Client: The target is a DUF488 domain-containing protein from Anaeromyxobacter: MERARLFTVGYEGRTQAQLVLRLREAGVTRVLDVRASARSPRPGFSKAPLGRALAAEGFEYRHLPEAGNPFREEAARDLPGALARYREHLAARPEILTAVLEAAAGARTALLCAEANPRRCHRSVLAERLSEASPGLSVVHL

The starting minibinder is: MIYPVEIELSNGKEAFKYVDIFEKDGEVFMIVYPLFDYRKMSDEELEEYDKIMMKVQEELLEDFERLKRQ

Where do they meet?

Consultant: All structures and binding outcomes here come from computer prediction rather than measurement. The site is mostly loops, around target Gly13 and from target Arg39 to Ser46. The binder's third strand hydrogen-bonds to target Gly13, Gln18 and Arg42. The following loop and helix surround target Pro41 and Pro43, while binder Asp43 and Glu47 form salt bridges with target Arg39 and Arg52, respectively.

Client: What happens if the binder takes valine 28 to tyrosine, leucine 46 to tyrosine and glutamate 47 to aspartate?

Consultant: Predicted affinity falls sharply, and the variant cannot be placed reliably. Originally, Val28's backbone bonds to target Gln18, Leu46 rests against target Arg39 and Ser46, and Glu47 pairs with target Arg52. The rings may crowd the site, or the shorter acid may fall short. The starting design remains the current lead.

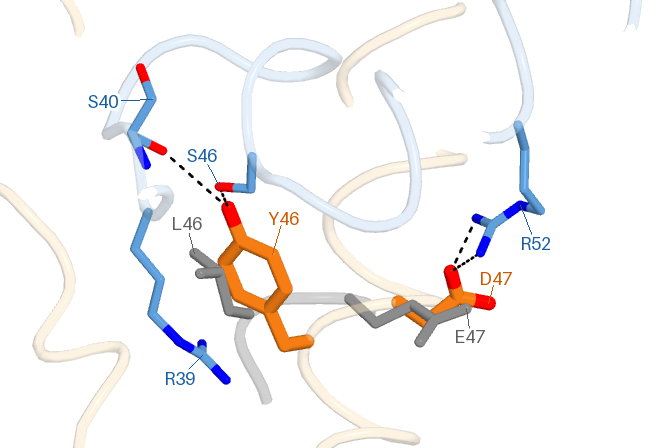
Leucine 46 to tyrosine and glutamate 47 to aspartate near target Arg39, Ser46 and Arg52, with old side chains gray, new ones orange and target residues blue. These views use one predicted model apiece and draw its polar contacts as dashes; only those that persist from model to model count as bonds in the text.

Client: What about the binder's arginine 39 to glutamate?

Consultant: Predicted affinity is about level, so the current lead stays. The loop arginine only grazes target Arg39 and Glu73. Glutamate gains a hydrogen bond to target Ser37, which apparently adds little by itself.

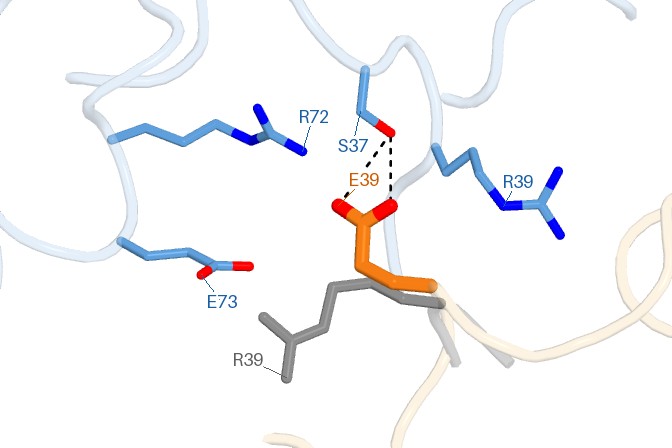
Binder arginine 39 to glutamate, with target Ser37, Arg39 and Glu73.

Client: And arginine 39 to glutamate together with valine 28 to proline and isoleucine 31 to phenylalanine?

Consultant: The modelled interaction gets stronger, making this the current lead. Where Ile31 hardly reaches target Arg42, Phe31 lies against target Glu12 and Gly13. Pro28 keeps the backbone bond to target Gln18, and Glu39 meets target Ser37 and Arg39. A flat ring plausibly suits the exposed backbone at a glycine, though its contribution isn't isolated.

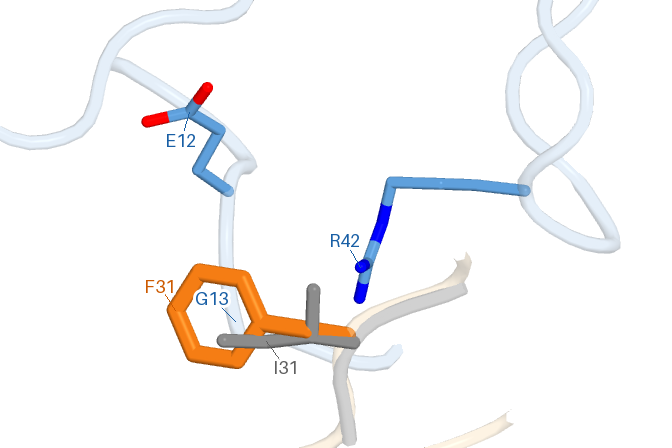
Isoleucine 31 to phenylalanine, with target Glu12, Gly13 and Arg42.

Client: From there, methionine 41 to valine and leucine 46 to isoleucine?

Consultant: That variant is inferior by the score. Val41 preserves the backbone bond to target Arg39, but Ile46 only skims target Ser40 and Ser46, and binder Glu39 stops leaning on target Arg39. Branching close to the backbone may fit poorly here.

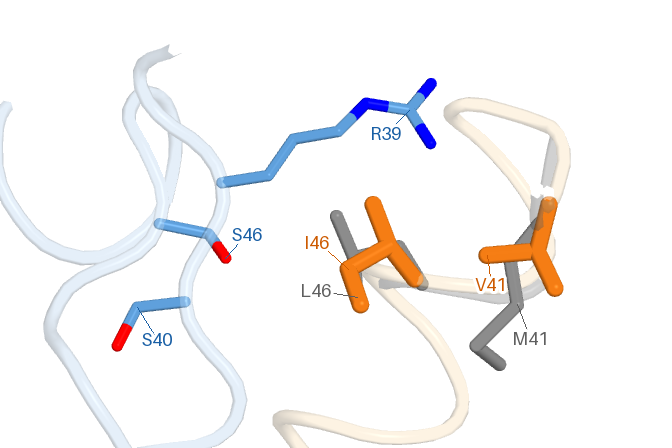
Leucine 46 to isoleucine and methionine 41 to valine, with target Arg39, Ser40 and Ser46.

Client: How do proline 28 to serine, methionine 30 to histidine and serine 42 to glutamate fare?

Consultant: They roughly tie with the current lead and aren't kept. Ser28 adds a hydrogen bond to target Gln18, while His30 retains its backbone bonds and trades target Pro43 for Thr15. Binder position 42 stays peripheral, and Phe29 loses target Gly13. Gains and losses may cancel.

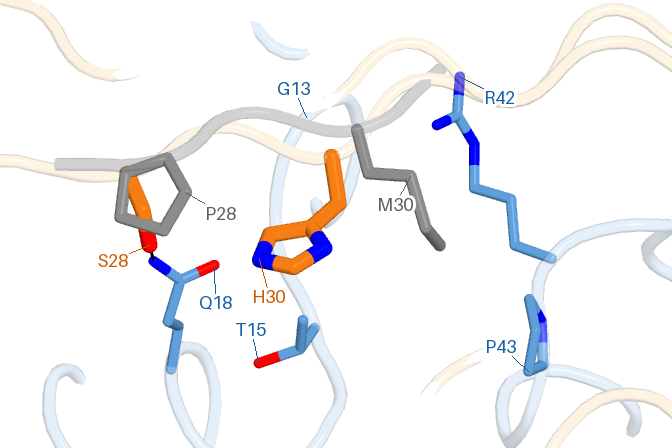
Methionine 30 to histidine and proline 28 to serine, with target Gly13, Thr15, Gln18 and Pro43.

Client: What does phenylalanine 36 to arginine do?

Consultant: The modelled interaction gets much weaker, with no dependable binding arrangement. Phe36 only brushes target Pro41, so direct contacts don't explain this. The ring may support the binder's loop, or an added positive charge may be unwelcome near the target's arginines.

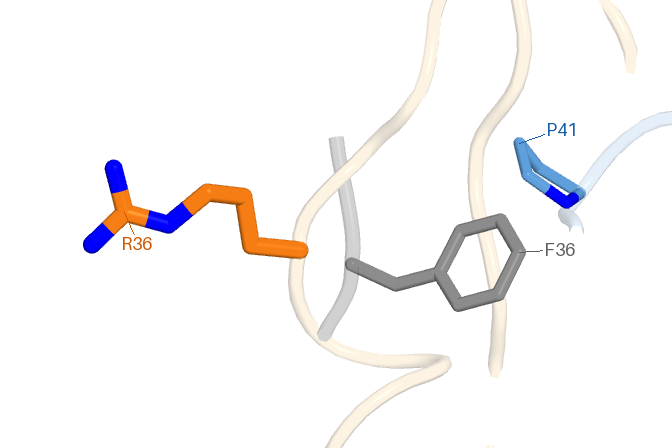
Phenylalanine 36 to arginine, laid onto the earlier design's pose, with target Pro41.

Client: Proline 34 to alanine, glutamate 47 to lysine and glutamine 57 to threonine?

Consultant: Predicted affinity falls. Ala34 and Thr57 still touch target Pro41 and Pro43, respectively, but Lys47 gives up the salt bridge to target Arg52. Binder Met30 also loses target Pro43, and Leu46 loses target Ser46. The charge reversal is a likely contributor, though the mutations aren't separated.

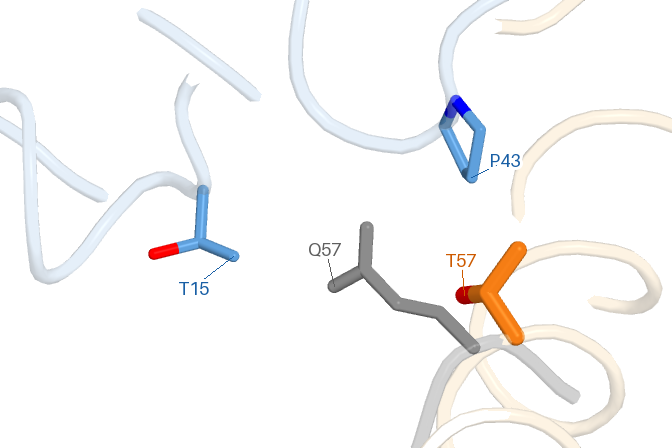
Glutamine 57 to threonine, with target Thr15 and Pro43.

Client: Suppose we pair tyrosine 38 to valine with leucine 46 to glutamine.

Consultant: The result is far inferior by the score, and its placement is uncertain. In the current lead, Tyr38 spans target Arg39, Ser40 and Pro41, and Leu46 meets that same arginine. Shrinking one and making the other polar probably strips away nonpolar cover from this loop.

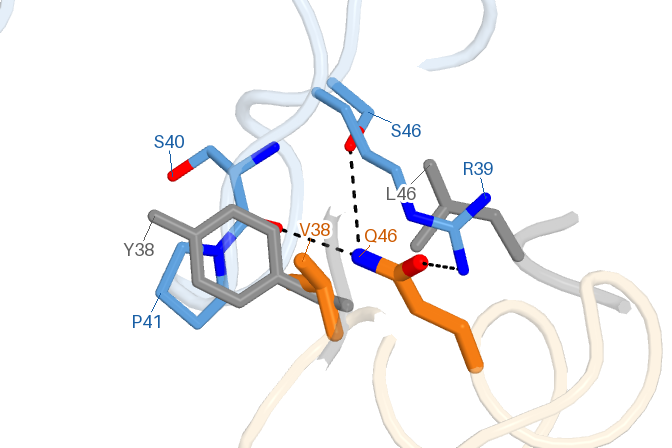
Tyrosine 38 to valine and leucine 46 to glutamine, with target Arg39, Ser40, Pro41 and Ser46.

Client: And methionine 41 to glutamine with tyrosine 49 to isoleucine?

Consultant: Predicted affinity falls steeply, leaving no trustworthy complex. Met41 bonds to target Arg39 through its backbone, as glutamine could too. Tyr49 both presses on target Pro41 and hydrogen-bonds to its backbone. Isoleucine has neither ring nor hydroxyl, so I suspect that mutation more.

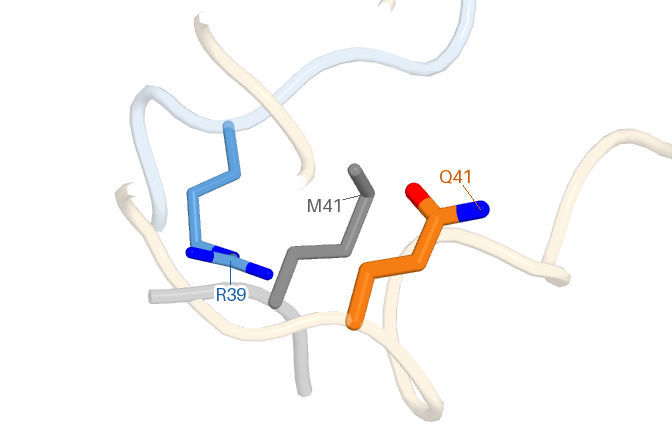
Methionine 41 to glutamine, with target Arg39.

Client: What about leucine 46 to methionine alone?

Consultant: The modelled interaction gets weaker. Leucine's packing against target Arg39 and Ser46 gives way to glancing contacts. Both side chains are hydrophobic, so leucine's shape seems to matter at this helix position.

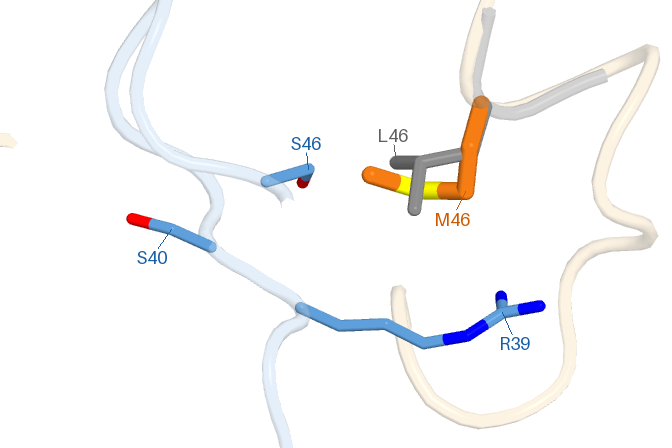
Leucine 46 to methionine, with target Arg39, Ser40 and Ser46.

Client: Glutamate 14 to lysine plus phenylalanine 29 to lysine?

Consultant: Predicted affinity rises, and both mutations join the current lead. The contacts don't show why. Binder position 14, on the second strand, has no stable target partner either way, and position 29 exchanges packing on target Gly13 for a positive charge near target Arg14, normally an unfavorable arrangement.

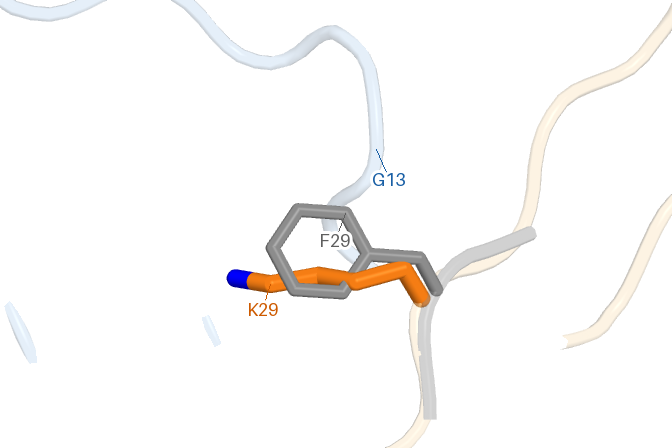
Phenylalanine 29 to lysine, with target Gly13.

Client: How about glutamate 27 to aspartate and phenylalanine 31 to tyrosine?

Consultant: By the score, this variant is inferior. Tyr31 still covers target Glu12 and Gly13, but the shorter Asp27 loses a faint contact with target Gln18. Binder Met30 also slips off target Pro43, and Lys29 is no longer close to target Arg14. Which change matters is unclear from this variant.

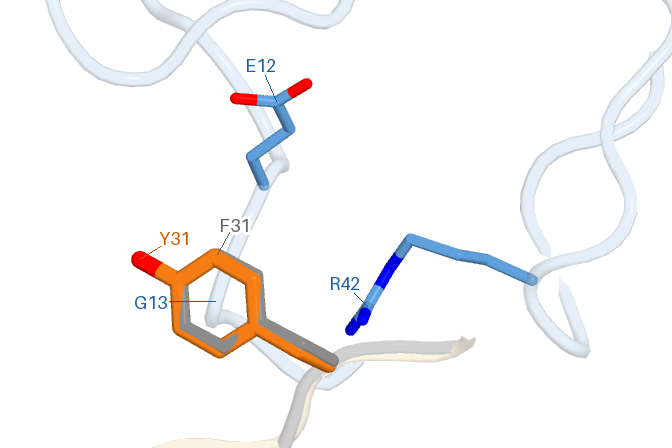
Phenylalanine 31 to tyrosine, with target Glu12, Gly13 and Arg42.

Client: What comes of tyrosine 38 to valine with leucine 46 to methionine?

Consultant: A weaker modelled interaction. Val38 gains a backbone bond to target Arg39 but misses target Ser40, and Met46 misses target Ser46. Binder Met30 and Glu39 lose packing too. The pair appears to cover the target loop less completely.

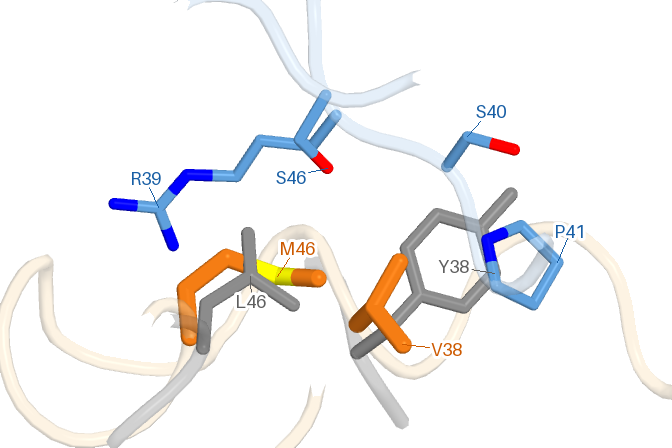
Tyrosine 38 to valine and leucine 46 to methionine, with target Arg39, Ser40, Pro41 and Ser46.

Client: Phenylalanine 31 to asparagine, glutamate 39 to leucine and methionine 41 to glutamine?

Consultant: Predicted affinity falls a long way, and no clear docking emerges. The variant removes both the ring over target Glu12 and Gly13 and the acid that bonds to target Ser37. Position 41's backbone bond to target Arg39 needs no particular side chain, but methionine might help shape the binder's loop. Any of these could contribute.

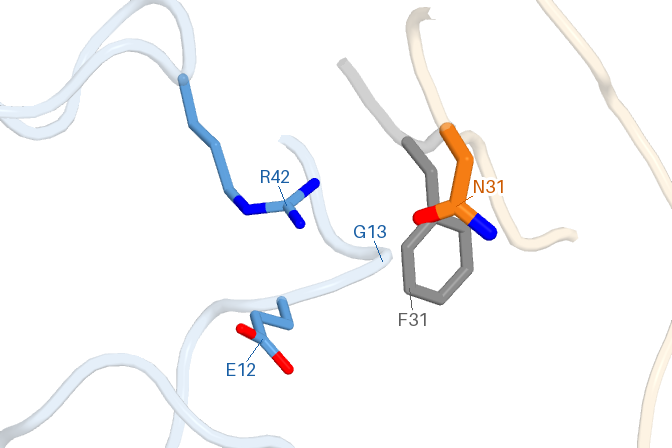
Phenylalanine 31 to asparagine, with target Glu12, Gly13 and Arg42.

Client: What does methionine 30 to valine do?

Consultant: It is superior by the score and becomes the current lead. Val30 keeps the backbone bonds to target Gly13 and Arg42 while giving up methionine's contact with target Pro43. No new contact explains the gain, but valine favors strand conformations and may steady the backbone that makes those bonds.

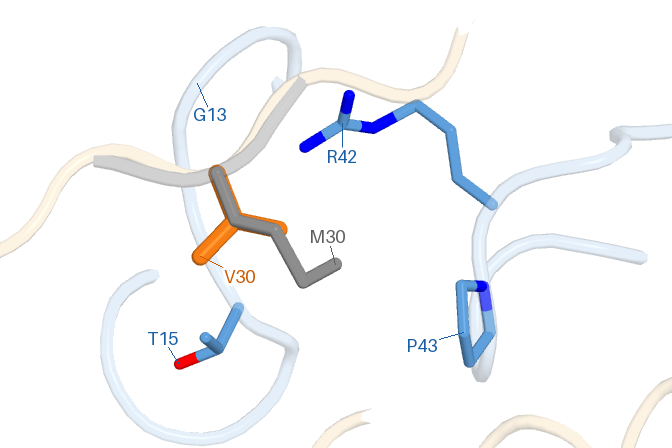
Methionine 30 to valine, with target Gly13, Thr15, Arg42 and Pro43.

Client: And phenylalanine 31 to tyrosine, leucine 46 to phenylalanine and leucine 61 to methionine?

Consultant: The modelled interaction gets far weaker. Tyr31 keeps the ring's contacts, Phe46 additionally reaches target Ser40, and Met61 loses a light touch on target Thr15. Although binder Val30 and Tyr38 gain contacts, Glu47 loses its salt bridge to target Arg52 and Asp50 leaves target Pro49. Perhaps the bulkier residue at 46 displaces the helix.

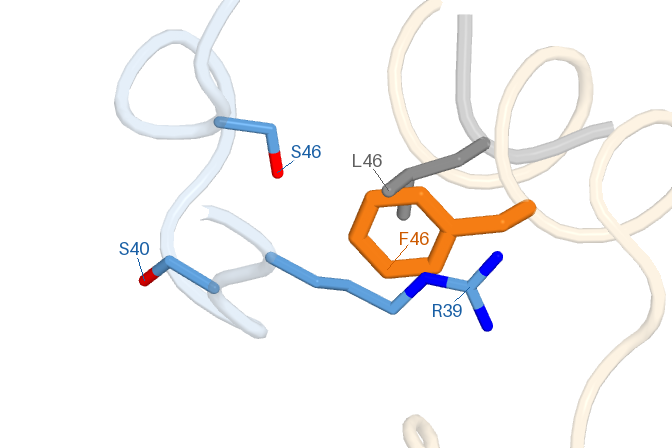
Leucine 46 to phenylalanine, with target Arg39, Ser40 and Ser46.

Client: With Val30 in place, how do tyrosine 38 to valine and leucine 46 to methionine fare?

Consultant: Predicted affinity falls far below the current lead's. Again the pair lets go of target Ser40 and Ser46, and Val38's new backbone bond to target Arg39 apparently cannot compensate.

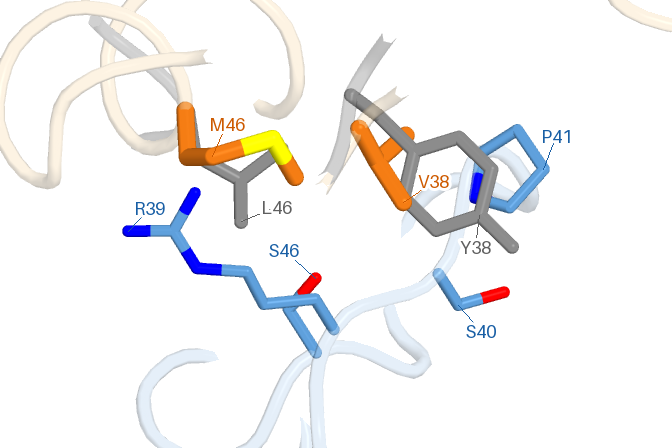
Tyrosine 38 to valine and leucine 46 to methionine, with target Arg39, Ser40, Pro41 and Ser46.

Client: And phenylalanine 31 to tyrosine by itself?

Consultant: The modelled interaction is essentially unchanged, so Phe31 stays. Either ring sits against target Glu12 and Gly13. This suggests that the earlier Tyr31 variants suffer from their accompanying mutations.

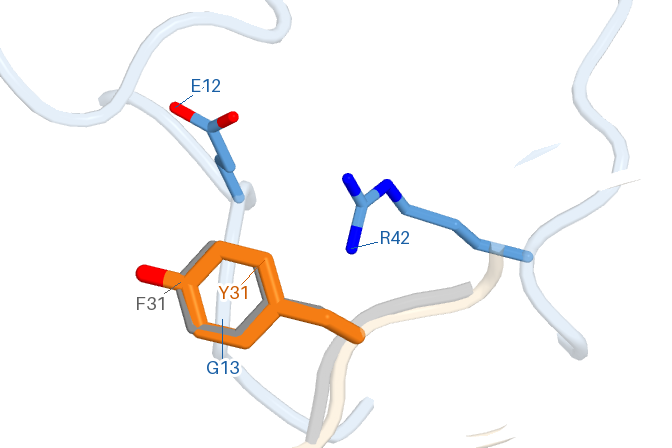
Phenylalanine 31 to tyrosine, with target Glu12, Gly13 and Arg42.

Client: Which design is best overall?

Consultant: The one carrying Lys14, Pro28, Lys29, Val30, Phe31 and Glu39. It is far superior to the start by the score, and its interface is confidently predicted: MIYPVEIELSNGKKAFKYVDIFEKDGEPKVFVYPLFDYEKMSDEELEEYDKIMMKVQEELLEDFERLKRQ

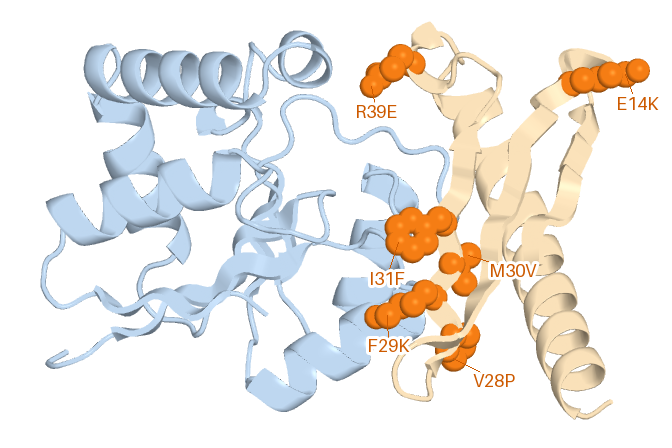
The whole final complex, with the target pale blue, the binder pale orange and side chains that differ from the start as orange spheres.

Client: So what does this target want from a binder?

Consultant: The predictions favor a strand whose backbone bonds to target Gln18 from position 28, and to target Gly13 and Arg42 from position 30, where valine outperforms methionine. At binder position 31, either phenylalanine or tyrosine suits target Glu12 and Gly13.

They also favor close cover of the target's loop prolines. Binder Val32, Pro34, Tyr38 and Tyr49 surround target Pro41, while binder Asp50, Met53, Met54 and Gln57 meet target Pro43. Leucine is preferred at binder position 46, since every variant replacing it does worse, though only methionine is examined alone. Acidic side chains complement the arginines, with binder Glu39 and Asp43 at target Arg39 and binder Glu47 at target Arg52.

The models argue against arginine in place of binder Phe36. More tentatively, because these mutations come in combinations, they argue against losing the binder's rings at 31, 38 or 49, and against shortening its acid at 47 or reversing that charge.